# Antibody Fv variants against a Streptomycetaceae BRCT domain

An arginine projecting from a helix marks this site on a BRCT domain-containing protein from Streptomycetaceae. In the starting antibody Fv, aromatic side chains lie against it, and glutamates from both chains pair with its charge. All structures and outcomes here are computed rather than measured, with changes in binding read from how a structure prediction model scores each variant's interface.

Target sequence: MDAPLLPRLRSTHSEEWARRREPCPHPNPGRWEPGSPLVQGMRVAFSGDTSVERELLEDRAHAAGLHVASSVSRQTSLLVTNYPSARTGKVRRALELGTPVIDEEGFTRLLRAVAPATGD

Starting design: VH: QVQLVQSGAEVKKPGASVKVSCKGSGYTFATHFMHWVRQAPGQRLEWIGEIFPKYRIIKYNQKFKGRVTLTVDISASTAYMELSSLRSEDTAVYYCARGSIDDSDLYYLDIWGQGTLVTVSS VL: DVVMTQSPLSLPVTPGEPASISCRSSQSLSDIDGGDPFNWYLQKPGQSPQLLIYGASNRASGVPDRFSGSGSGTDFTLKISRVEAEDVGVYYCMQSTPDSETFGQGTKVEIK

The predicted pose of the binder on its target:
């Protein structure tokens, strides 16, 4: 039984995008600025264990109109980790590139109000 | 070409301090971790600690806590390792090594300095 | 506190023969985000260590394809398919965890 704790947070456009395995339809607005909302099209990477299942958190990001990145690059808008220590490649890359970092709790809060893509 | 060039050999008495320098060239010094590793005669390599120069994020091997200080001078592209309260068992070759990351976020020490022999004897 | 244990500690070989070196960690090195933070280094006589293998199985730039790494979790292996005279030296495994970096004892490879 699917849990009712995970309501649909997204329009049908995001579900269609995920179902078709197409690239995120929104252009990357760039780097997340700490203290601001997330914006559709932002690229998010994850590192380390999470309190909820990682796949579930990634699915919620996809449903909100974000792109889940498998690695940290210059195009990555933010890194989500509960372990900001400098021992993983993703955390070390984020330090090298200046990628903003947020923990799971903060990211989950921001997911509730992702701003629409600019220029739509 | 990426290079790490260390300061020359040192002879110290017990109780003194030593400061070894490591100058990096051919890459962006501020945004790569610098590691320090030592090797006593006939012994395994031993990690001392690491520093990220831009933000001065430092981690020490707990074995050296309280005796080791890692610093950097970014304008000179130089890292420093200072070890205080020297003992004879601190006699070793001290290496600096640059951290590097590949496209798959795999981390490793790709470039090592030539080593600095520190001899502690009475 | 992760202990890395290499075997054998001394490995005399005849040129052209294969060689195999094992390294065992006292706890699993597996990372949820992929790969093991596990590397192999070679220290040739009178030289600094040099990277051979990173992430358990990836050859560093310029390393001949006779070197290969394998393993995951707690058990890792370095193989040299055909030892050459230039391969002599001490081979070290290394792990990275959030708390520290540690090396194995070393395996001295020499021509007999």
């Amino acid at each position: 039984m699917d849990a009712p704790l995970l309501p649909r947070l997204r329009s049908t456009h995001s579900e269609e995008w995920a179902r078709r395995r197409e690239p995120c339809p929104h252009p990357n607005p760039g780097r997340w600025e700490p203290g601001s909302p997330l914006v559709q099209g932002m690229r998010v990477a994850f590192s380390g264990d999470t309190s909820v299942e990682r796949e579930l958190l990634e699915d919620r990001a996809h449903a909100a109109g974000l792109h889940v990145a498998s690695s940290v690059s210059r195009q990555t808008s933010l890194l989500v980790t509960n372990y900001p220590s400098a021992r993983t490649g993703k955390v070390r890359r984020a330090l090298e590139l200046g990628t903003p970092v947020i923990d799971e709790e903060g990211f989950t809060r921001l997911l509730r109000a992702v701003a629409p893509a600019t220029g739509d | 070409q990426v290079q790490l060039v260390q300061s020359g050999a040192e002879v110290k008495k017990p109780g003194a301090s030593v400061k070894v320098s490591c100058k990096g060239s051919g890459y962006t010094f501020a945004t790569h971790f610098m590691h320090w590793v030592r090797q006593a005669p006939g012994q395994r390599l031993e990690w001392i600690g690491e520093i990220f120069p831009k933000y001065r994020i430092i981690k020490y091997n707990q074995k050296f806590k309280g005796r080791v200080t890692l610093t950097v001078d970014i304008s000179a592209s130089t890292a420093y390792m200072e070890l205080s309260s020297l003992r004879s068992e601190d006699t070793a070759v001290y290496y600096c090594a640059r951290g590097s990351i590949d496209d798959s976020d795999l981390y490793y020490l790709d470039i090592w300095g030539q080593g600095t022999l520190v001899t502690v004897s009475s | 506190d992760v202990v890395m244990t290499q075997s054998p500690l001394s490995l005399p070989v005849t040129p052209g023969e294969p060689a195999s070196i094992s390294c065992r960690s006292s706890q699993s090195l597996s990372d949820i985000d992929g790969g093991d933070p596990f590397n192999w280094y070679l220290q040739k006589p009178g030289q600094s260590p040099q990277l051979l293998i990173y992430g358990a199985s990836n050859r560093a730039s310029g390393v001949p394809d006779r070197f290969s790494g394998s393993g995951s979790g707690t058990d890792f292996t370095l193989k040299i398919s055909r030892v050459e005279a230039e391969d002599v030296g001490v081979y070290y495994c290394m792990q990275s965890t959030p708390d520290s970096e540690t090396f194995g004892q070393g395996t001295k490879v020499e021509i007999k």

Binder residues carry the prefix H: (heavy chain) or L: (light chain) and are numbered sequentially along each chain, not by an antibody scheme. Residues without a prefix belong to the target. Each trial is made from the current lead and compared with it.

The arginine is R92, and it shares its helix with G89, K90, R93, L95 and E96. R87 sits in the loop just before the helix. The site also takes in a loop around S71 and V72, and a patch formed by S47, G48, D49 and R54.

## CDR-L3 and the R87 loop

Trial 1 makes L:P98V in CDR-L3, and computed binding goes up. Both proline and valine form a backbone hydrogen bond to R87. Elsewhere, L:I32 gains contact with D49, while the backbone bond from H:D102 to R93 and the salt bridge from L:D33 to K90 disappear. These contacts do not explain the gain. The variant becomes the current lead.

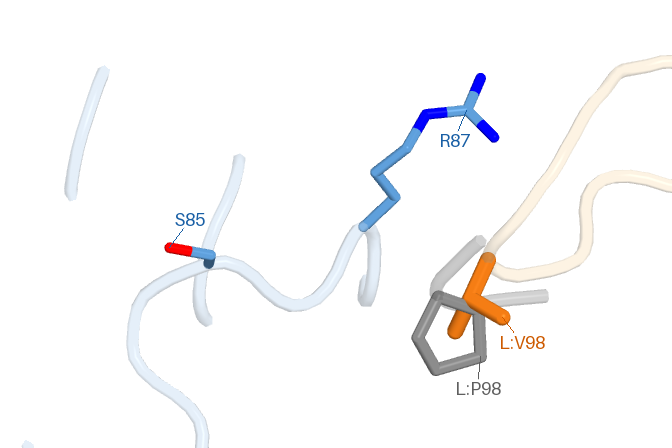
L:P98V beside S85 and R87, with the old side chain in gray, the new one in orange and target residues in blue. Dashes in these pictures mark polar contacts in a single prediction; the text counts only contacts that most of the models share.

Trial 2 changes the neighboring position with L:T97F, which is inferior by the score. The threonine's backbone bonds to R87, whereas phenylalanine makes no lasting contact with the target. H:Y55 also leaves L95, L:I32 leaves D49, and L:D33 loses its hydrogen bond to S47. Backbone bonds from CDR-H3 to R93 and a restored salt bridge between L:D33 and K90 do not make up the difference. The bulky ring may shift how the loops sit, and the mutation is dropped.

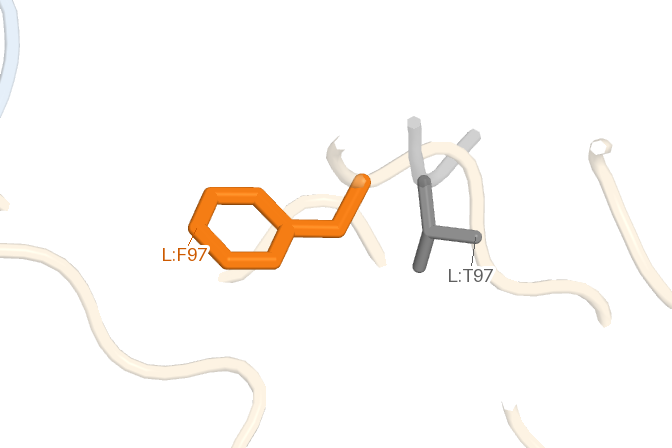
L:T97F, with no target residue near enough to be drawn.

## The loops around the R92 helix

In trial 3, H:D105G in CDR-H3 is computed to be unfavorable. The aspartate rests against S71, G89 and K90 and hydrogen-bonds to the backbone of V72, bridging the loop and the helix. Glycine has no side chain and only grazes G89. H:I101 picks up contact with G89 and the L:S100 backbone bonds to R87, but losing the bridge probably costs more. The current lead keeps its aspartate.

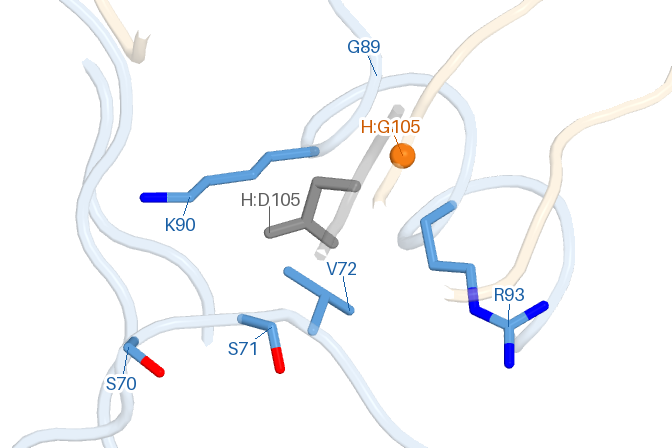
H:D105G among target residues S71, V72, G89, K90 and R93.

Trial 4 combines H:G99S/L:V98A/L:E101Q, and computed binding goes down sharply. In the current lead, H:G99 only brushes E96, the L:V98 backbone bonds to R87, and L:E101 forms salt bridges with R87 and R92. The variant cannot be placed reliably on the target, so there are no new contacts to read. Removing a charge between the arginines is a plausible cause, but so is adding a side chain to a CDR-H3 glycine. The trial does not separate the mutations, and none is kept.

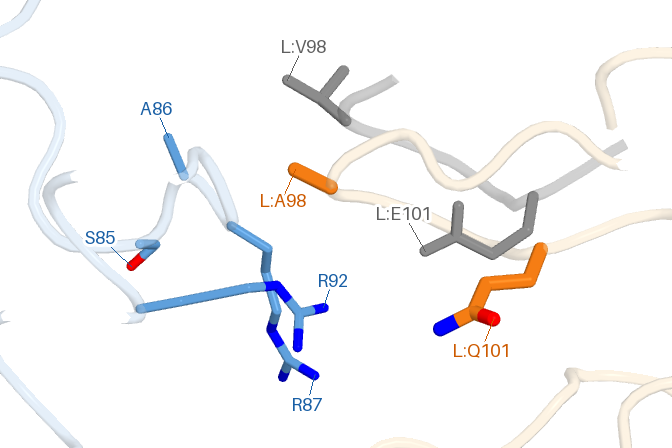
L:V98A/L:E101Q with target residues S85, A86, R87 and R92.

Trial 5, L:D31Y/L:T97N/L:V98P, is far inferior by the score. In CDR-L1, L:D31 has a marginal contact with T88, and the tyrosine finds no consistent partner. In CDR-L3, both positions lose their backbone bonds to R87: asparagine has no stable contact, and proline only skims the arginine. A looser hold on R87 may contribute, though no single mutation can be blamed. The current lead stands.

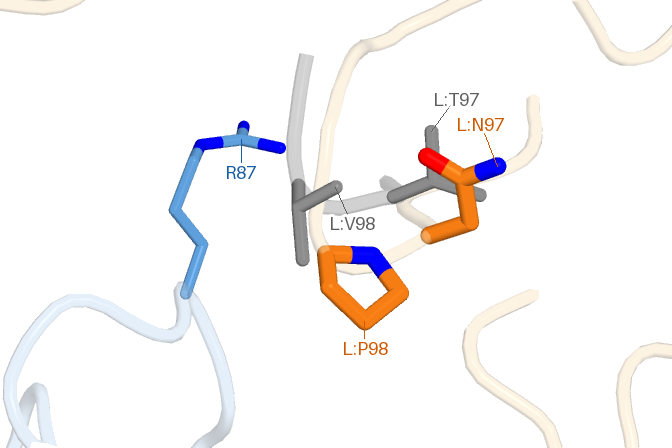
L:T97N/L:V98P next to target residue R87.

Trial 6 makes H:F33Y/H:I57L/H:Y107L, one mutation in each heavy-chain CDR, and is computed to be strongly unfavorable. Beforehand, H:F33 lies against R92 and L95, H:I57 against L95, and H:Y107 against R92. Afterward, the model finds no dependable binding arrangement. The set adds a hydroxyl, moves a branch point and removes an aromatic ring, all against the same helix. This surface may be sensitive to shape, but the individual effects are unknown, and the set is discarded.

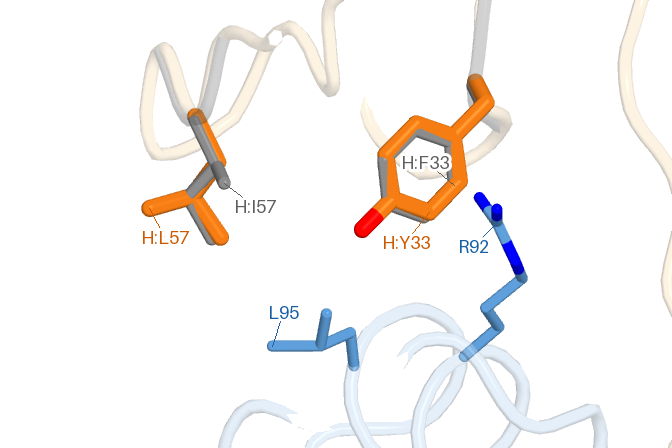
H:F33Y/H:I57L near R92 and L95, with the variant laid onto the earlier design's pose.

Trial 7 makes H:F33G alone, and computed binding goes down steeply. The phenyl ring in CDR-H1 covers R92 and L95, and without it the predicted placement of the Fv is uncertain. An aromatic ring suits such a spot because it can lie along an arginine while offering a nonpolar surface to a leucine. This single mutation suggests that H:F33 is an anchor, although glycine could also loosen the loop. The phenylalanine stays.

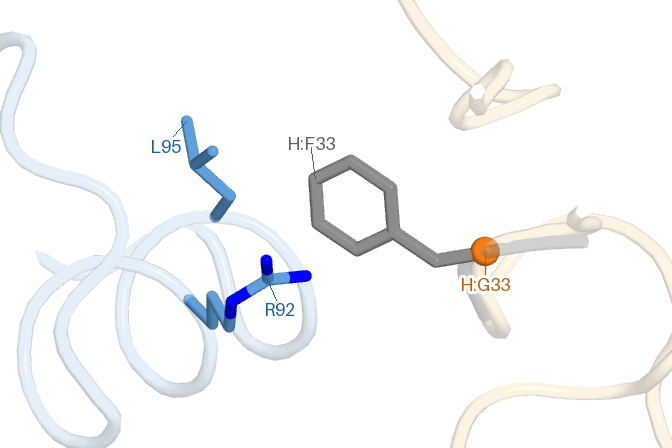
H:F33G with target residues R92 and L95.

Trial 8 introduces H:D105N, which is superior by the score. Asparagine keeps the aspartate's contacts with S71, G89 and K90 and its hydrogen bond to the V72 backbone, and it also settles against V72 and R93. Elsewhere, L:D33 gains packing against K90 and L:I32 loses D49.

An acid might seem the natural partner so near K90 and R93, but the aspartate makes no salt bridge there. An amide of similar size can donate as well as accept hydrogen bonds and is cheaper to bury, which may explain the preference. H:D105N is carried forward.

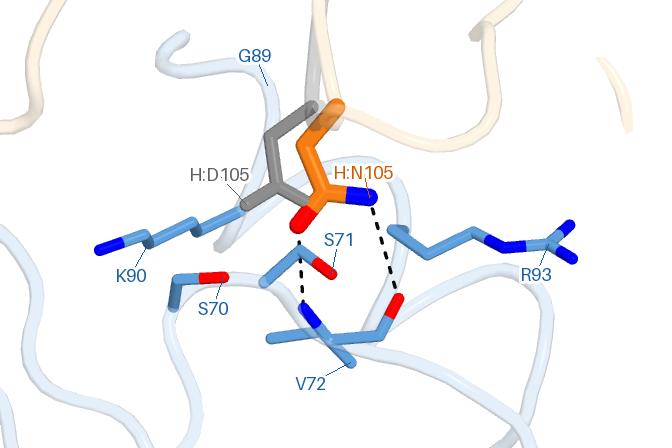
H:D105N among target residues S71, V72, G89, K90 and R93.

Trial 9 shortens a CDR-L3 acid with L:E101D, leaving computed binding about the same. Glutamate pairs with both R87 and R92, while aspartate reaches only R87. A new backbone bond from L:S100 to R87 may offset the loss. The bridge from this position to R92 therefore appears dispensable, at least while the charge remains. The current lead retains glutamate.

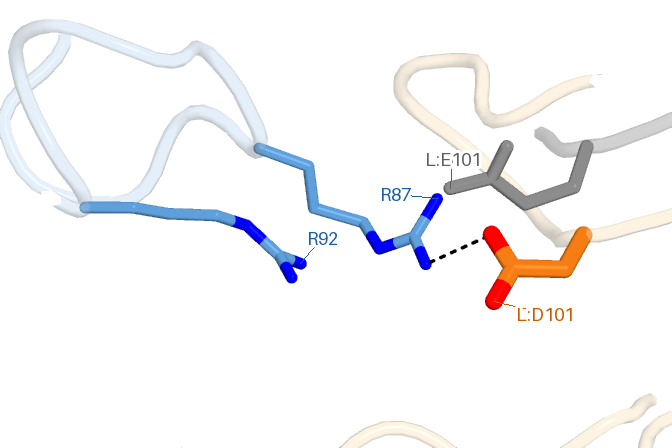
L:E101D with target residues R87 and R92.

In trial 10, H:N105A is computed to be highly unfavorable. Alanine touches only G89, giving up S71, V72, K90 and R93 along with the hydrogen bond to the V72 backbone. H:W47 also loses contact with R87. As with glycine, the likely problem is a side chain too short to span the gap and unable to form the hydrogen bond. Asparagine stays.

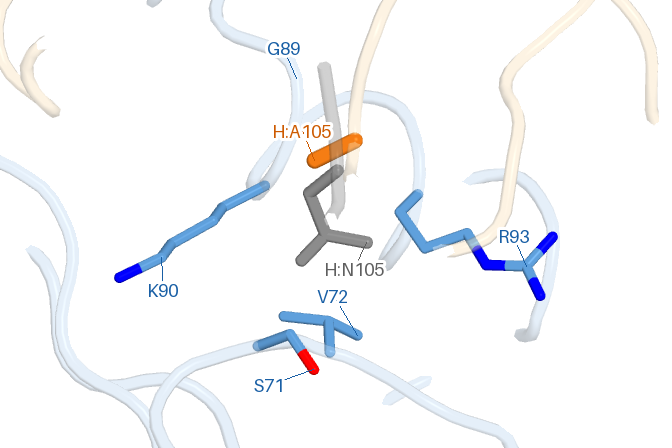
H:N105A with target residues S71, V72, G89, K90 and R93.

Trial 11, L:T97E, is level with the current lead by the score. The backbone bond to R87 disappears, and the glutamate finds no regular partner despite the basic residues in the site. Phenylalanine loses the same bond in trial 2, so that decline probably owes more to bulk or to the accompanying shifts than to the bond itself. The mutation is not adopted.

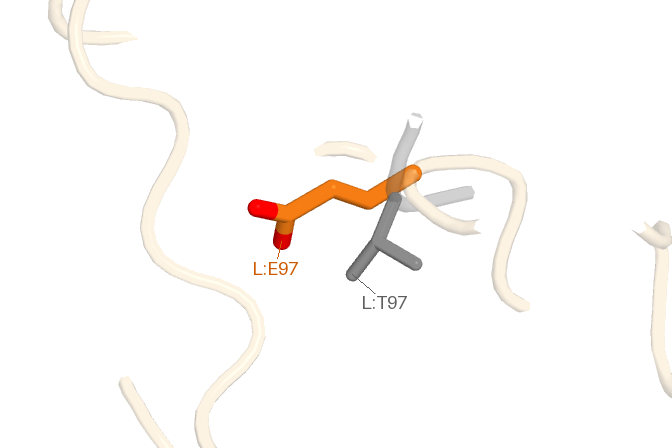
L:T97E, with no target residue within drawing range.

Trial 12 combines H:I101N/H:N105W/L:I32Q and is far inferior by the score. In the current lead, H:I101 lies on R92, R93 and E96, H:N105 fits between the V72 loop and the helix, and L:I32 rests on G48. The variant yields no trustworthy complex. Tryptophan may be too large for the asparagine's space, and the polar amides may replace the isoleucines poorly, but these effects cannot be told apart. All three mutations are dropped.

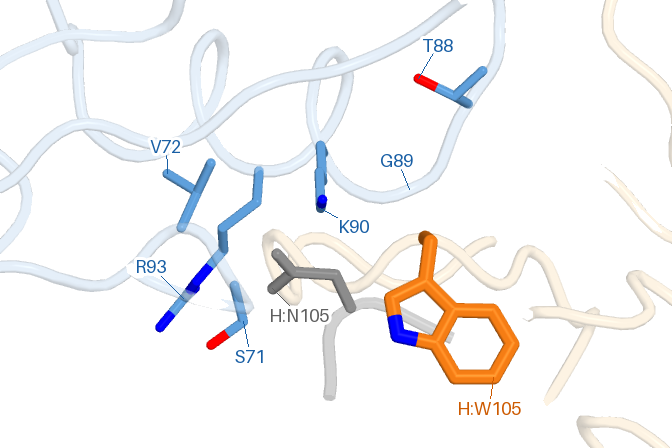
H:N105W near S71, V72, G89, K90 and R93, with the variant laid onto the earlier design's pose.

## The light chain at A86 and the S47 patch

With L:V98E in trial 13, computed binding is essentially unchanged. The valine's backbone bond to R87 gives way to contact between the glutamate and A86, and the new charge forms no salt bridge. Since a branched nonpolar residue and an acid fare alike, this position seems to ask little of its side chain. The current lead keeps valine.

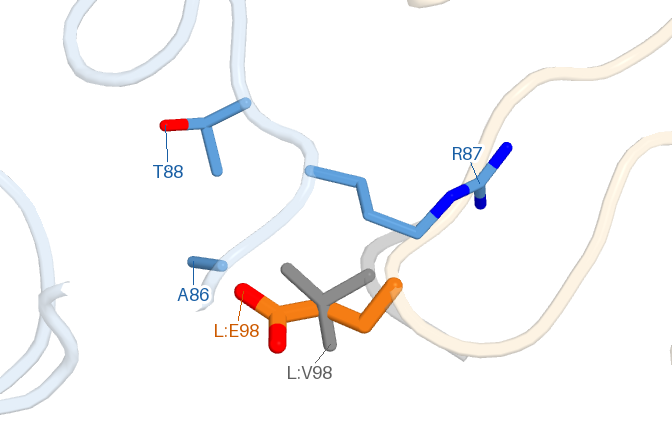
L:V98E beside target residues A86, R87 and T88.

Trial 14 makes L:D33N in CDR-L1, and computed binding goes down. The aspartate lies against S47 and K90, hydrogen-bonds to S47 and the G48 backbone, and forms a salt bridge with R54. Asparagine still touches K90 and hydrogen-bonds to R54 and K90, but it loses the salt bridge and the links to S47 and G48. The same substitution is favorable at heavy-chain position 105, and the likely difference is that this aspartate has a direct charge partner. L:D33 is retained.

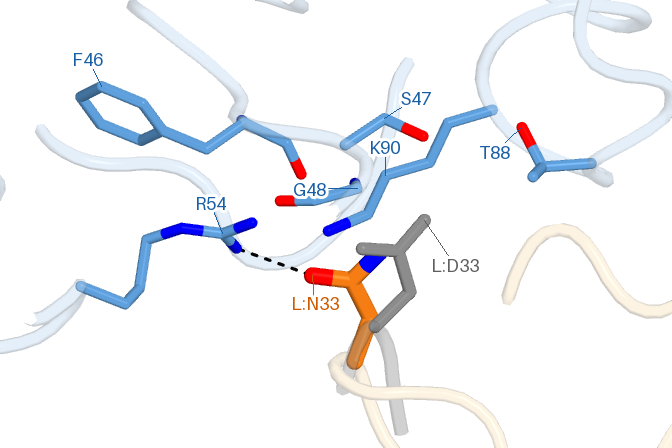
L:D33N with target residues S47, G48, R54 and K90.

## From R87 to E96

In trial 15, H:I101V in CDR-H3 is computed to be favorable. Valine keeps the isoleucine's contacts with R92, R93 and E96 and adds G89. It has the same branching with one carbon fewer, which may let the loop sit closer to the helix, where the target's glycine leaves the backbone exposed. The variant becomes the current lead.

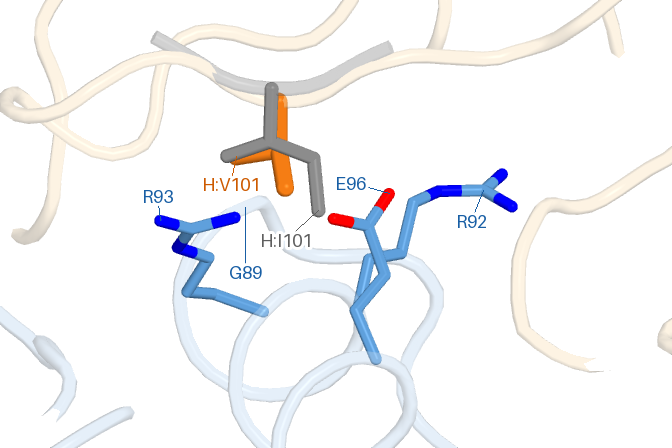
H:I101V against G89, R92, R93 and E96, with the old binder laid onto the new pose.

Trial 16 restores the starting residue with L:V98P, and the result is about equal by the score. The backbone bond to R87 is present with either residue. Valine's advantage in trial 1 thus does not show in this background, and the contacts do not say why. The current lead is unchanged.

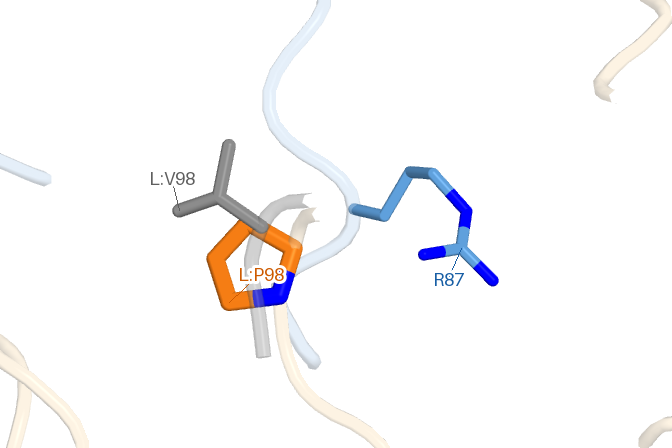
L:V98P next to target residue R87.

Trial 17 combines H:H32K/L:T97G/L:V98P, and computed binding goes up. In CDR-H1, the histidine scarcely reaches E96, whereas lysine lies against it and forms a salt bridge, though it also comes near the like charge of R93. In CDR-L3, glycine keeps the backbone bond to R87, proline makes only a glancing contact, and the L:S100 backbone gains a bond to R87.

The new salt bridge is a plausible source of the gain, and L:V98P alone is neutral in trial 16. However, neither H:H32K nor L:T97G is tested singly, so the credit belongs to the set. All three mutations are carried forward.

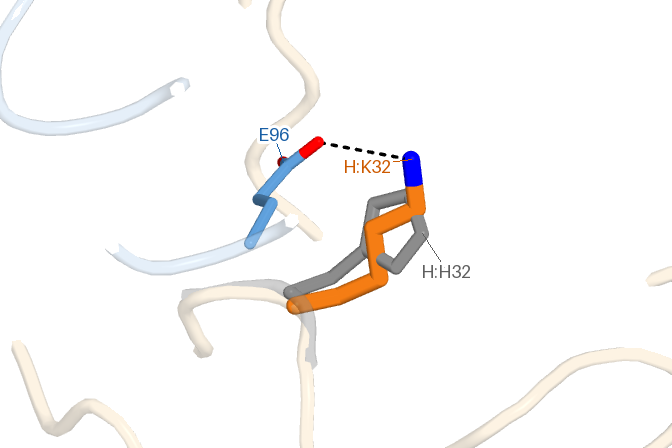
H:H32K with target residue E96.

## The whole interface

The lead from trial 17 is the best design of the series. It is far superior to the start by the score, and its interface is predicted with confidence. It differs from the start by H:H32K/H:I101V/H:D105N/L:T97G, with light-chain position 98 back at proline.

Final design: VH: QVQLVQSGAEVKKPGASVKVSCKGSGYTFATKFMHWVRQAPGQRLEWIGEIFPKYRIIKYNQKFKGRVTLTVDISASTAYMELSSLRSEDTAVYYCARGSVDDSNLYYLDIWGQGTLVTVSS VL: DVVMTQSPLSLPVTPGEPASISCRSSQSLSDIDGGDPFNWYLQKPGQSPQLLIYGASNRASGVPDRFSGSGSGTDFTLKISRVEAEDVGVYYCMQSGPDSETFGQGTKVEIK

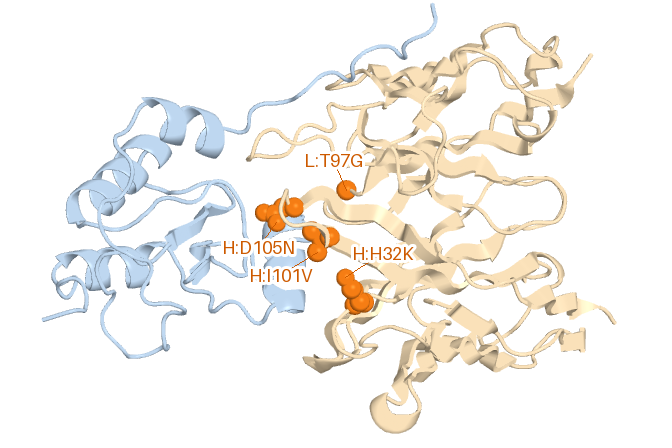
The whole final complex, with the target in pale blue, the binder in pale orange and side chains that differ from the start as orange spheres.

## What this target wants from a binder

The predictions favor aromatic and aliphatic cover over R92 and L95. H:F33 has the most direct support. H:I57 and H:Y107 are changed only within a group, while the roles of H:F52 and H:Y55 rest on modelled contacts alone.

In CDR-H3, they favor a close fit. Valine is preferred to isoleucine at heavy-chain position 101. Position 105 of that chain needs a compact polar side chain that can bond to the V72 backbone, with asparagine ahead of aspartate.

Charges are favored where they have direct partners. L:D33 pairs with R54, and H:E50 and L:E101 pair with R87 and R92, although aspartate serves about as well in place of L:E101. The final model also pairs H:D103 with R93 and H:K32 with E96, neither of them tested in isolation. Light-chain positions 97 and 98 meet R87 mainly through their backbone and tolerate several residues.

The predictions argue against removing the H:F33 ring, shrinking heavy-chain position 105 to glycine or alanine, neutralizing L:D33, and placing phenylalanine at light-chain position 97. H:N105W and L:E101Q also call for caution, though each appears only within a strongly unfavorable combination.